Biochemist: The target is a type II toxin-antitoxin system RelE/ParE family toxin from Bacteroidota: MSYTLNVQPEAEEDAALIFDELEEMTPGLGQRFLDALDDLYGYIEQFPFGFQKRYKDYRHGYLRRFPYRVVYLVEGDAIYVYQVRHTRRIEDPEFGP

The starting nanobody, numbered sequentially like the target, is: QLQLVESGGGLVQPGGSLRLSCEASGFTVRDNFMGWYRQAPGKQRELVAFIFTRYIIRYADSVKGRFTISRDNAKNTVYLQMNSLRPEDTAIYYCAKRPPGVPLSDPDAYDYWGKGTPVTVSS

Folding the sequences together gives this model.
Amino acid sequence: MSYTLNVQPEAEEDAALIFDELEEMTPGLGQRFLDALDDLYGYIEQFPFGFQKRYKDYRHGYLRRFPYRVVYLVEGDAIYVYQVRHTRRIEDPEFGP
Amino acid sequence: QLQLVESGGGLVQPGGSLRLSCEASGFTVRDNFMGWYRQAPGKQRELVAFIFTRYIIRYADSVKGRFTISRDNAKNTVYLQMNSLRPEDTAIYYCAKRPPGVPLSDPDAYDYWGKGTPVTVSS
């Protein structure tokens, strides 16, 4: 029961942009965000069903201490991370609220 | 002063291996998107691989399964392990740091590059 977590290009860009914004606010804050994101990806990789479905088959994992969530899907033994999104962002047409 | 110093290139036969190193100074590789790019004579510079975190790593399709990007944060160094080398891998290999605000998909806007390390794969 081994899952492979795959971060998609949009989610890679999301992480890069959030990192830039947080570093501009406070040096070092972006690195703490990345640590939290890595911890969340590690949790999802080990427990892909630990977060409930929120829209269709998409699940939302929430970062600790940061107002961000990841949108992911589990298909077979693969996990696909599609987006890293601010928790207050209005719904996305493709991925939902 | 930001600096990137590539090393490890050379002449190798097809099927051989090389390990490229990119030592950074003036910033930490841990806190940055780092990439390897290559440019063959008469061609545009192309992405080979980039790394940001253990979960944010991407490879060009032409090198998947043969090349591995990694980093050593204690040595502030990024590596590219190149296995099963082919003549079409012949190029100058450059290490690069992504500047803030530049999309990962637009490396032409990158402003911090090393001098490059030449790799020649020939029989």
């Amino acid at each position: 029961m081994s899952y492979t977590l795959n971060v998609q290009p949009e989610a890679e860009e999301d992480a890069a942009l959030i990192f830039d914004e947080l570093e501009e606010m406070t040096p070092g804050l972006g690195q703490r965000f990345l640590d939290a994101l890595d911890d969340l990806y590690g949790y999802i990789e080990q427990f892909p069903f630990g977060f409930q479905k929120r829209y269709k088959d998409y699940r939302h994992g929430y970062l600790r201490r940061f107002p961000y969530r990841v949108v992911y899907l589990v298909e077979g033994d693969a996990i696909y991370v599609y987006q890293v999104r601010h928790t207050r962002r209005i719904e996305d047409p493709e991925f939902g609220p | 002063q930001l600096q990137l110093v590539e090393s490890g290139g050379g002449l190798v036969q097809p099927g051989g291996s090389l390990r490229l190193s990119c030592e950074a100074s003036g910033f930490t590789v841990r806190d940055n998107f780092m990439g390897w790019y290559r440019q063959a004579p008469g061609k545009q510079r192309e992405l080979v691989a980039f790394i940001f975190t253990r979960y944010i790593i991407r490879y060009a399709d032409s090198v998947k399964g043969r090349f591995t990007i990694s980093r050593d944060n204690a040595k502030n160094t990024v590596y590219l392990q190149m296995n099963s080398l082919r003549p079409e891998d012949t190029a100058i290999y450059y290490c690069a740091k992504r500047p803030p605000g530049v999309p990962l998909s637009d490396p032409d806007a990158y402003d911090y590059w090393g001098k490059g390390t030449p790799v020649t794969v020939s029989s």

Structural biologist: Every structure and effect on binding here is a model's prediction, untested by any assay.

Biochemist: What does F33L do in the nanobody's CDR1?

Structural biologist: It ranks higher than the start and becomes the current lead. F33 rests against target A16, whereas leucine makes no lasting contact, and binder F52 picks up A16 instead. The smaller side chain may give that ring room to settle.

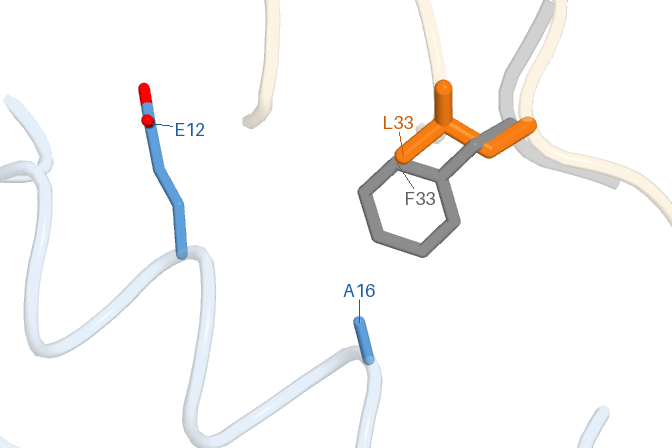
F33L beside target E12 and A16, with the old side chain gray, the new one orange and target residues blue. These views use one predicted model apiece and draw its polar contacts as dashes; some don't hold up in repeat predictions, and the text doesn't count them.

Biochemist: And adding a hydroxyl in CDR2, with F52Y?

Structural biologist: Predicted affinity is far lower. Phenylalanine lies against target A16, F19 and L34; tyrosine keeps only L34, which binder T53 loses. Binder R54 gains a salt bridge to target E45, but the hydroxyl probably fits poorly in this nonpolar patch.

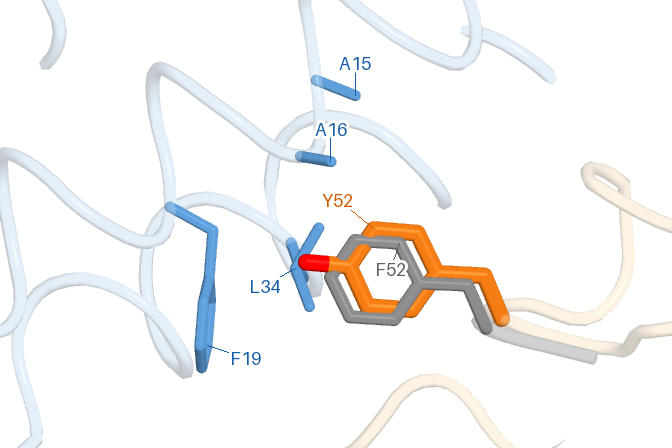
F52Y with target A15, A16, F19 and L34.

Biochemist: What about the same change nearby, F50Y?

Structural biologist: It ranks about level, so F50 stays. Both rings lean on target E12. Tyrosine adds a hydrogen bond to it, and binder R58 adds one to the backbone of target V7. These may merely replace bonds to water.

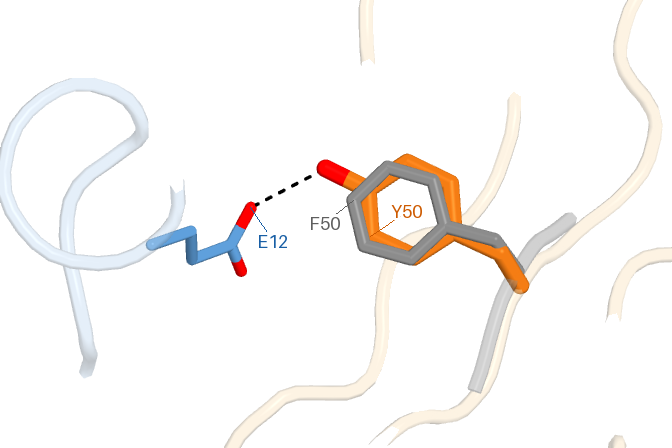
F50Y beside target E12.

Biochemist: How do F50N and T53R fare together in CDR2?

Structural biologist: The mutant underperforms badly in silico. In the current lead, F50 meets target E12, while T53 touches target L34 and hydrogen-bonds to D38. The mutant cannot be placed reliably, so its contacts are unknown, and neither change can be blamed alone.

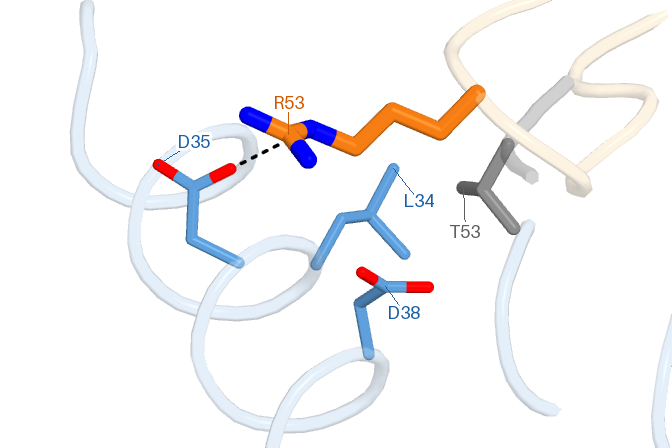
T53R with target L34, D35 and D38.

Biochemist: And D31A in CDR1 with F52R?

Structural biologist: That pair is predicted to destabilize the complex greatly. Binder position 31 only grazes target F19 and Q31 either way. Arginine keeps target A16 and L34 but loses F19, and binder L104 slips off target E12. A charge in the nonpolar patch is the likelier cause, though it isn't isolated.

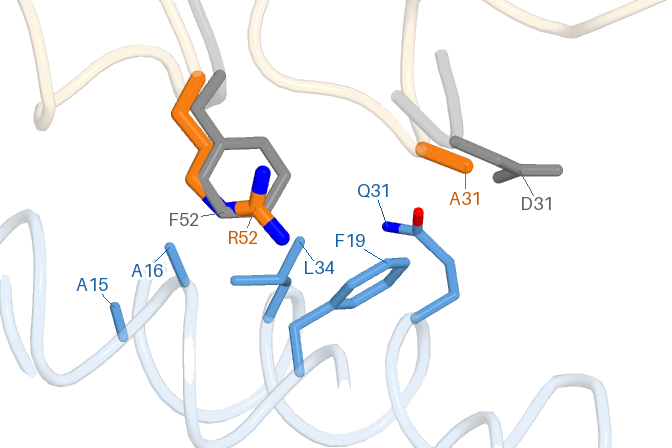
F52R and D31A with target A15, A16, F19, Q31 and L34.

Biochemist: What happens with R30F in CDR1?

Structural biologist: Predicted affinity is essentially unchanged, and R30 is kept. Either side chain just brushes target Q31, suggesting that little depends on this position.

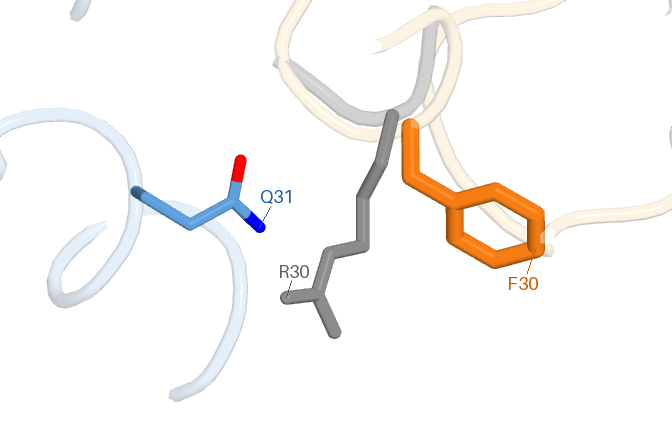
R30F beside target Q31.

Biochemist: How about R58V in CDR2?

Structural biologist: It ranks far lower. Arginine lies against target P9 and forms a salt bridge with E12, which the short, neutral valine hardly reaches. The nanobody shifts: its I56 gains target L37 and Y41, but its F50 and L104 leave target E12, and its F52 leaves target F19. The salt bridge plausibly anchors the pose.

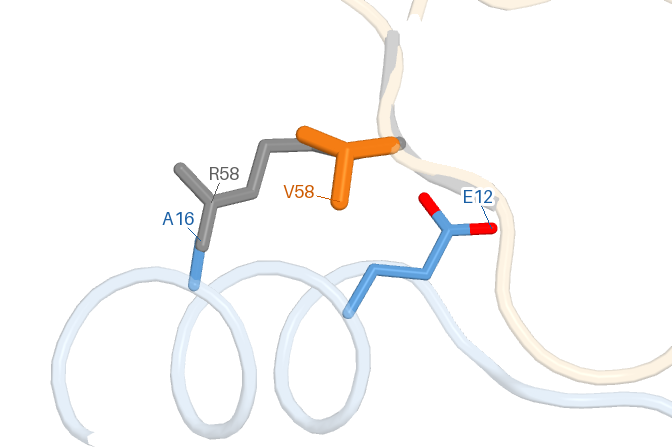
R58V with target E12 and A16, the old binder overlaid on the new pose.

Biochemist: What if T53R comes with D31T?

Structural biologist: The mutant performs about the same in silico, and neither change is kept. R53 trades threonine's contact with target L34 for salt bridges to D35, D38 and D39, while T31 makes a backbone hydrogen bond with target Q31. The pose moves, taking binder F50 off target E12, and binder F52 from target A16 and F19 to Q31 and D35. Gains and losses may cancel.

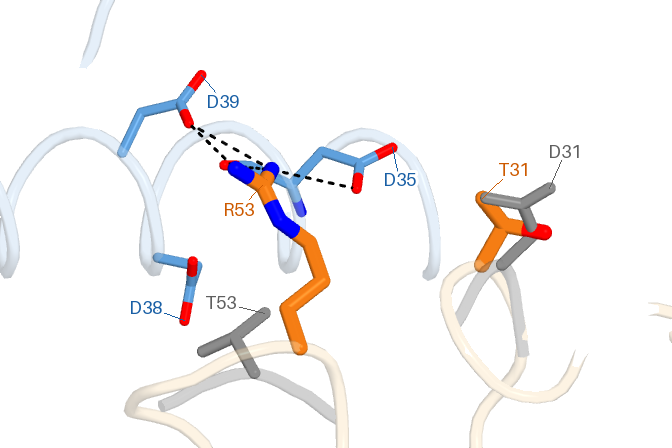
T53R and D31T with target D35, D38 and D39, the old binder overlaid on the new pose.

Biochemist: And R30T together with L104D in CDR3?

Structural biologist: Predicted affinity is much lower. Binder position 30 still only skims target Q31. Leucine 104 nestles against target E12 and E13, with a backbone hydrogen bond to E13; aspartate instead brings a negative charge beside both. Repulsion is the likely explanation, although the changes come together.

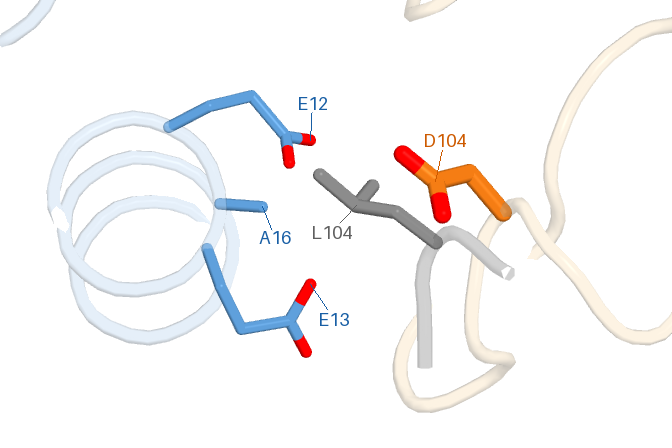
L104D with target E12, E13 and A16.

Biochemist: What do P100R and S105D do in CDR3?

Structural biologist: Together they are predicted to stabilize the complex, and both join F33L in the current lead. Proline scarcely reaches target D20, whereas arginine lies along D20 and E23, forming a salt bridge with E23. Neither residue at binder position 105 holds a steady contact. Binder L104 gains target A16, and binder R58 loses target P9. The new bridge could help, but the credit belongs to the pair.

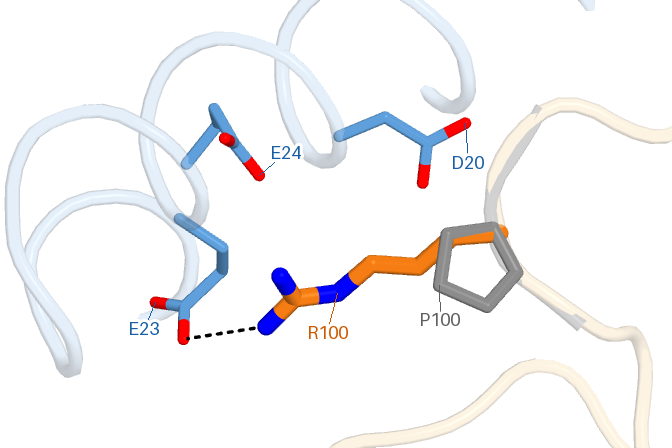
P100R with target D20, E23 and E24.

Biochemist: How does R54K fare in CDR2?

Structural biologist: It underperforms in silico. Both side chains are positive and only graze target D38. Binder R58 loses its packing against target E12, but the contacts at position 54 don't explain the drop.

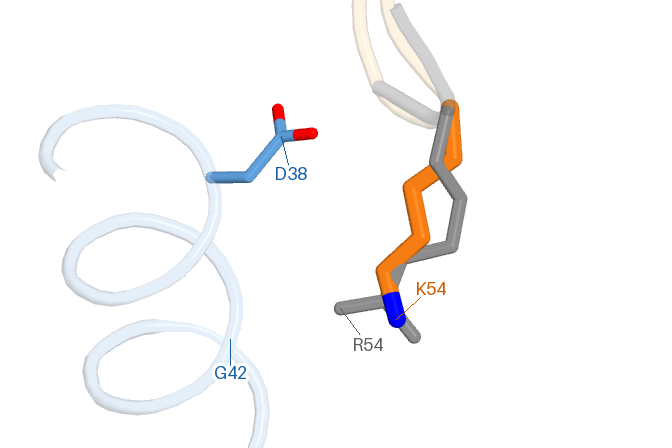
R54K with target D38 and G42.

Biochemist: And swapping isomers in CDR3, with L104I?

Structural biologist: It outperforms the current lead in silico and replaces it. Both isomers sit against target E12, E13 and A16 and make the backbone hydrogen bond to E13. Now binder D105 also makes a backbone hydrogen bond to E13, despite bringing like charges close. Isoleucine branches nearer the backbone, which may steady the loop.

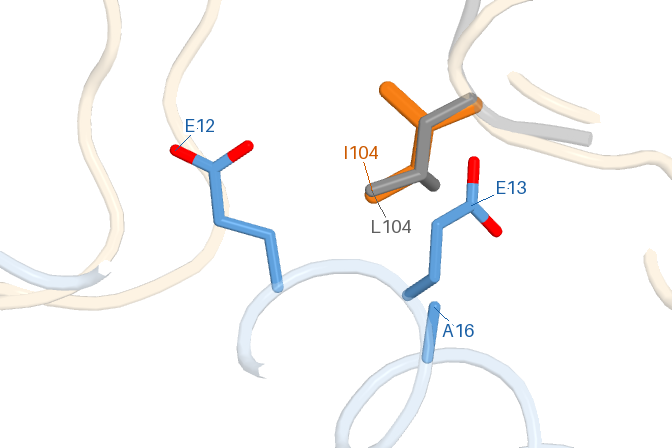
L104I with target E12, E13 and A16.

Biochemist: What does D31T do on its own?

Structural biologist: The ranking hardly moves, so D31 stays. Threonine rests against target Q31, which aspartate only brushes, but that contact appears to add little.

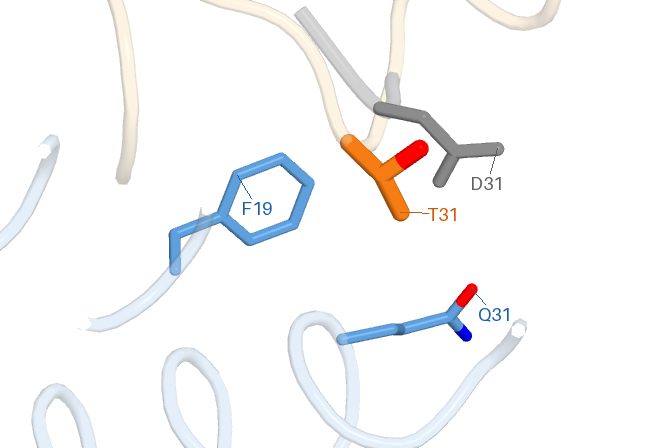
D31T with target F19 and Q31.

Biochemist: And restoring proline with R100P?

Structural biologist: Predicted affinity is about the same, and the current lead keeps R100. Proline gives up the packing on target D20 and E23 and the salt bridge to E23. With binder I104 and D105 present, those contacts seem dispensable, which cautions against crediting arginine alone for the earlier gain.

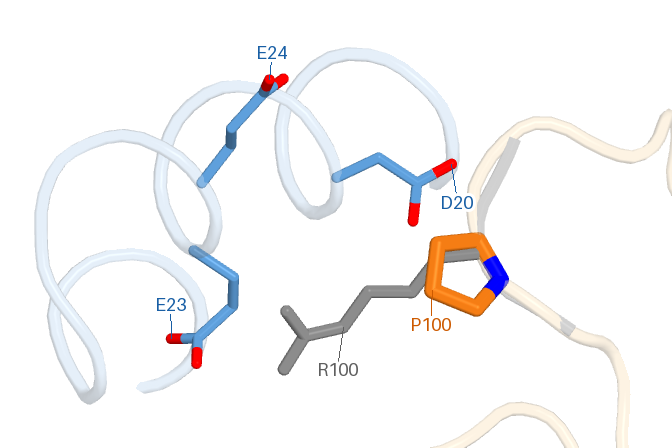
R100P with target D20, E23 and E24.

Biochemist: What about G101Y next door?

Structural biologist: It ranks alongside the current lead and isn't adopted. Tyrosine retains glycine's backbone hydrogen bond to target D20, spreads over target L17, D20, E21 and E24, and hydrogen-bonds to E24. The cost of stripping water from those acids may offset the larger footprint.

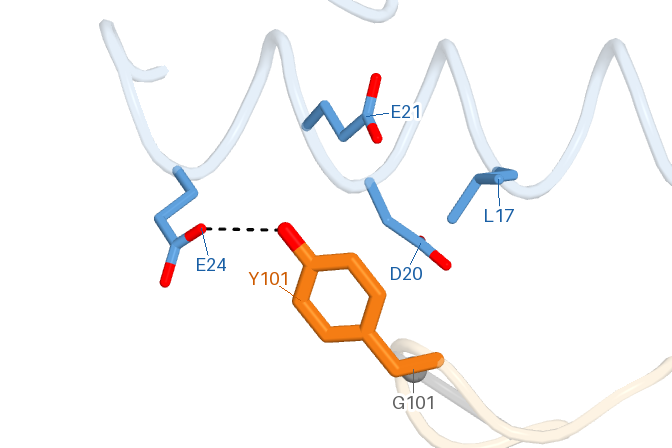
G101Y with target L17, D20, E21 and E24.

Biochemist: And removing a CDR2 charge with R54M?

Structural biologist: The complex is predicted to be about as stable, so R54 remains. Methionine, like arginine, hardly meets target D38. The charge seems unnecessary, leaving lysine's poorer showing unexplained.

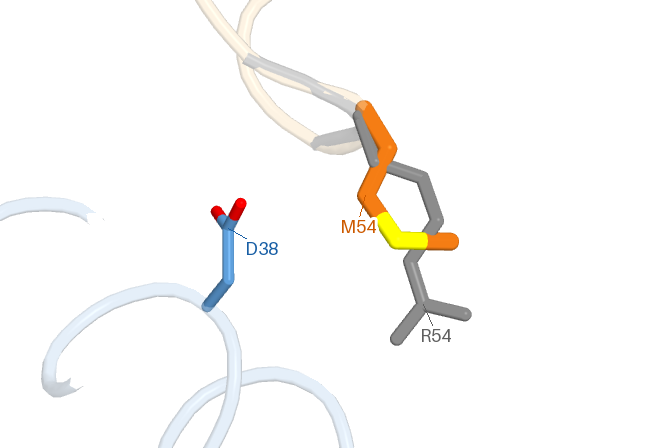
R54M beside target D38.

Biochemist: How do R100K and I104L fare together?

Structural biologist: They rank far lower. Lysine stays against target D20 but moves the salt bridge from target E23 to E24. Leucine keeps isoleucine's contacts, yet binder D105 loses its backbone hydrogen bond to target E13. Undoing L104I probably contributes, though lysine's share can't be separated.

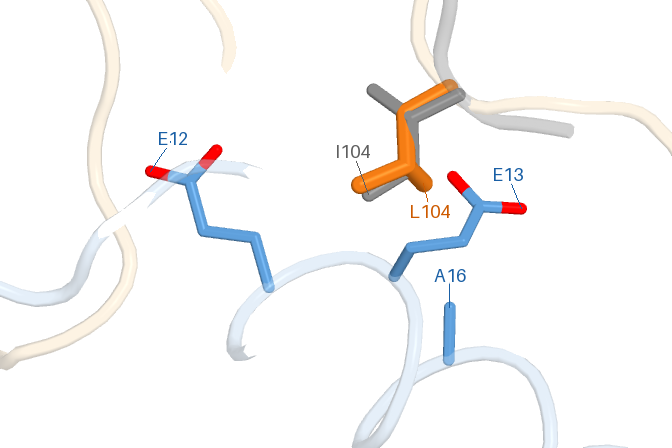
I104L with target E12, E13 and A16.

Biochemist: Which design comes out best overall?

Structural biologist: The one carrying F33L, P100R, L104I and S105D, which ranks far higher than the start and has a confidently predicted interface: QLQLVESGGGLVQPGGSLRLSCEASGFTVRDNLMGWYRQAPGKQRELVAFIFTRYIIRYADSVKGRFTISRDNAKNTVYLQMNSLRPEDTAIYYCAKRPRGVPIDDPDAYDYWGKGTPVTVSS

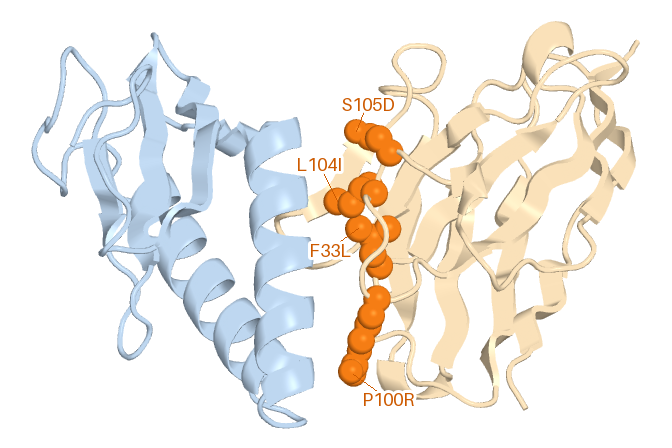
The final complex, with the target pale blue, the binder pale orange and side chains that differ from the start as orange spheres.

Biochemist: So what does this target want from a binder?

Structural biologist: The predictions favor nonpolar packing combined with polar partners for its acidic helices. In CDR2, they favor phenylalanine at 52 against target A16, F19 and L34, and arginine at 58 paired with target E12, which also supports binder I56 and an aromatic ring at 50. Binder T53 and Y55 supply hydrogen bonds to target D38 and E45, though Y55 is never varied.

In CDR3, they favor isoleucine at 104 against target E12, E13 and A16, with the loop's backbone bonded to E13. Binder R98 and the backbone at 101 hold target D20. In CDR1, leucine is preferred to phenylalanine at 33.

They argue against a hydroxyl at binder position 52 or losing the arginine at 58, and, from paired changes, against a charge at 52 or an acid at 104. Extra contacts at 31, 100 or 101 bring little predicted affinity by themselves.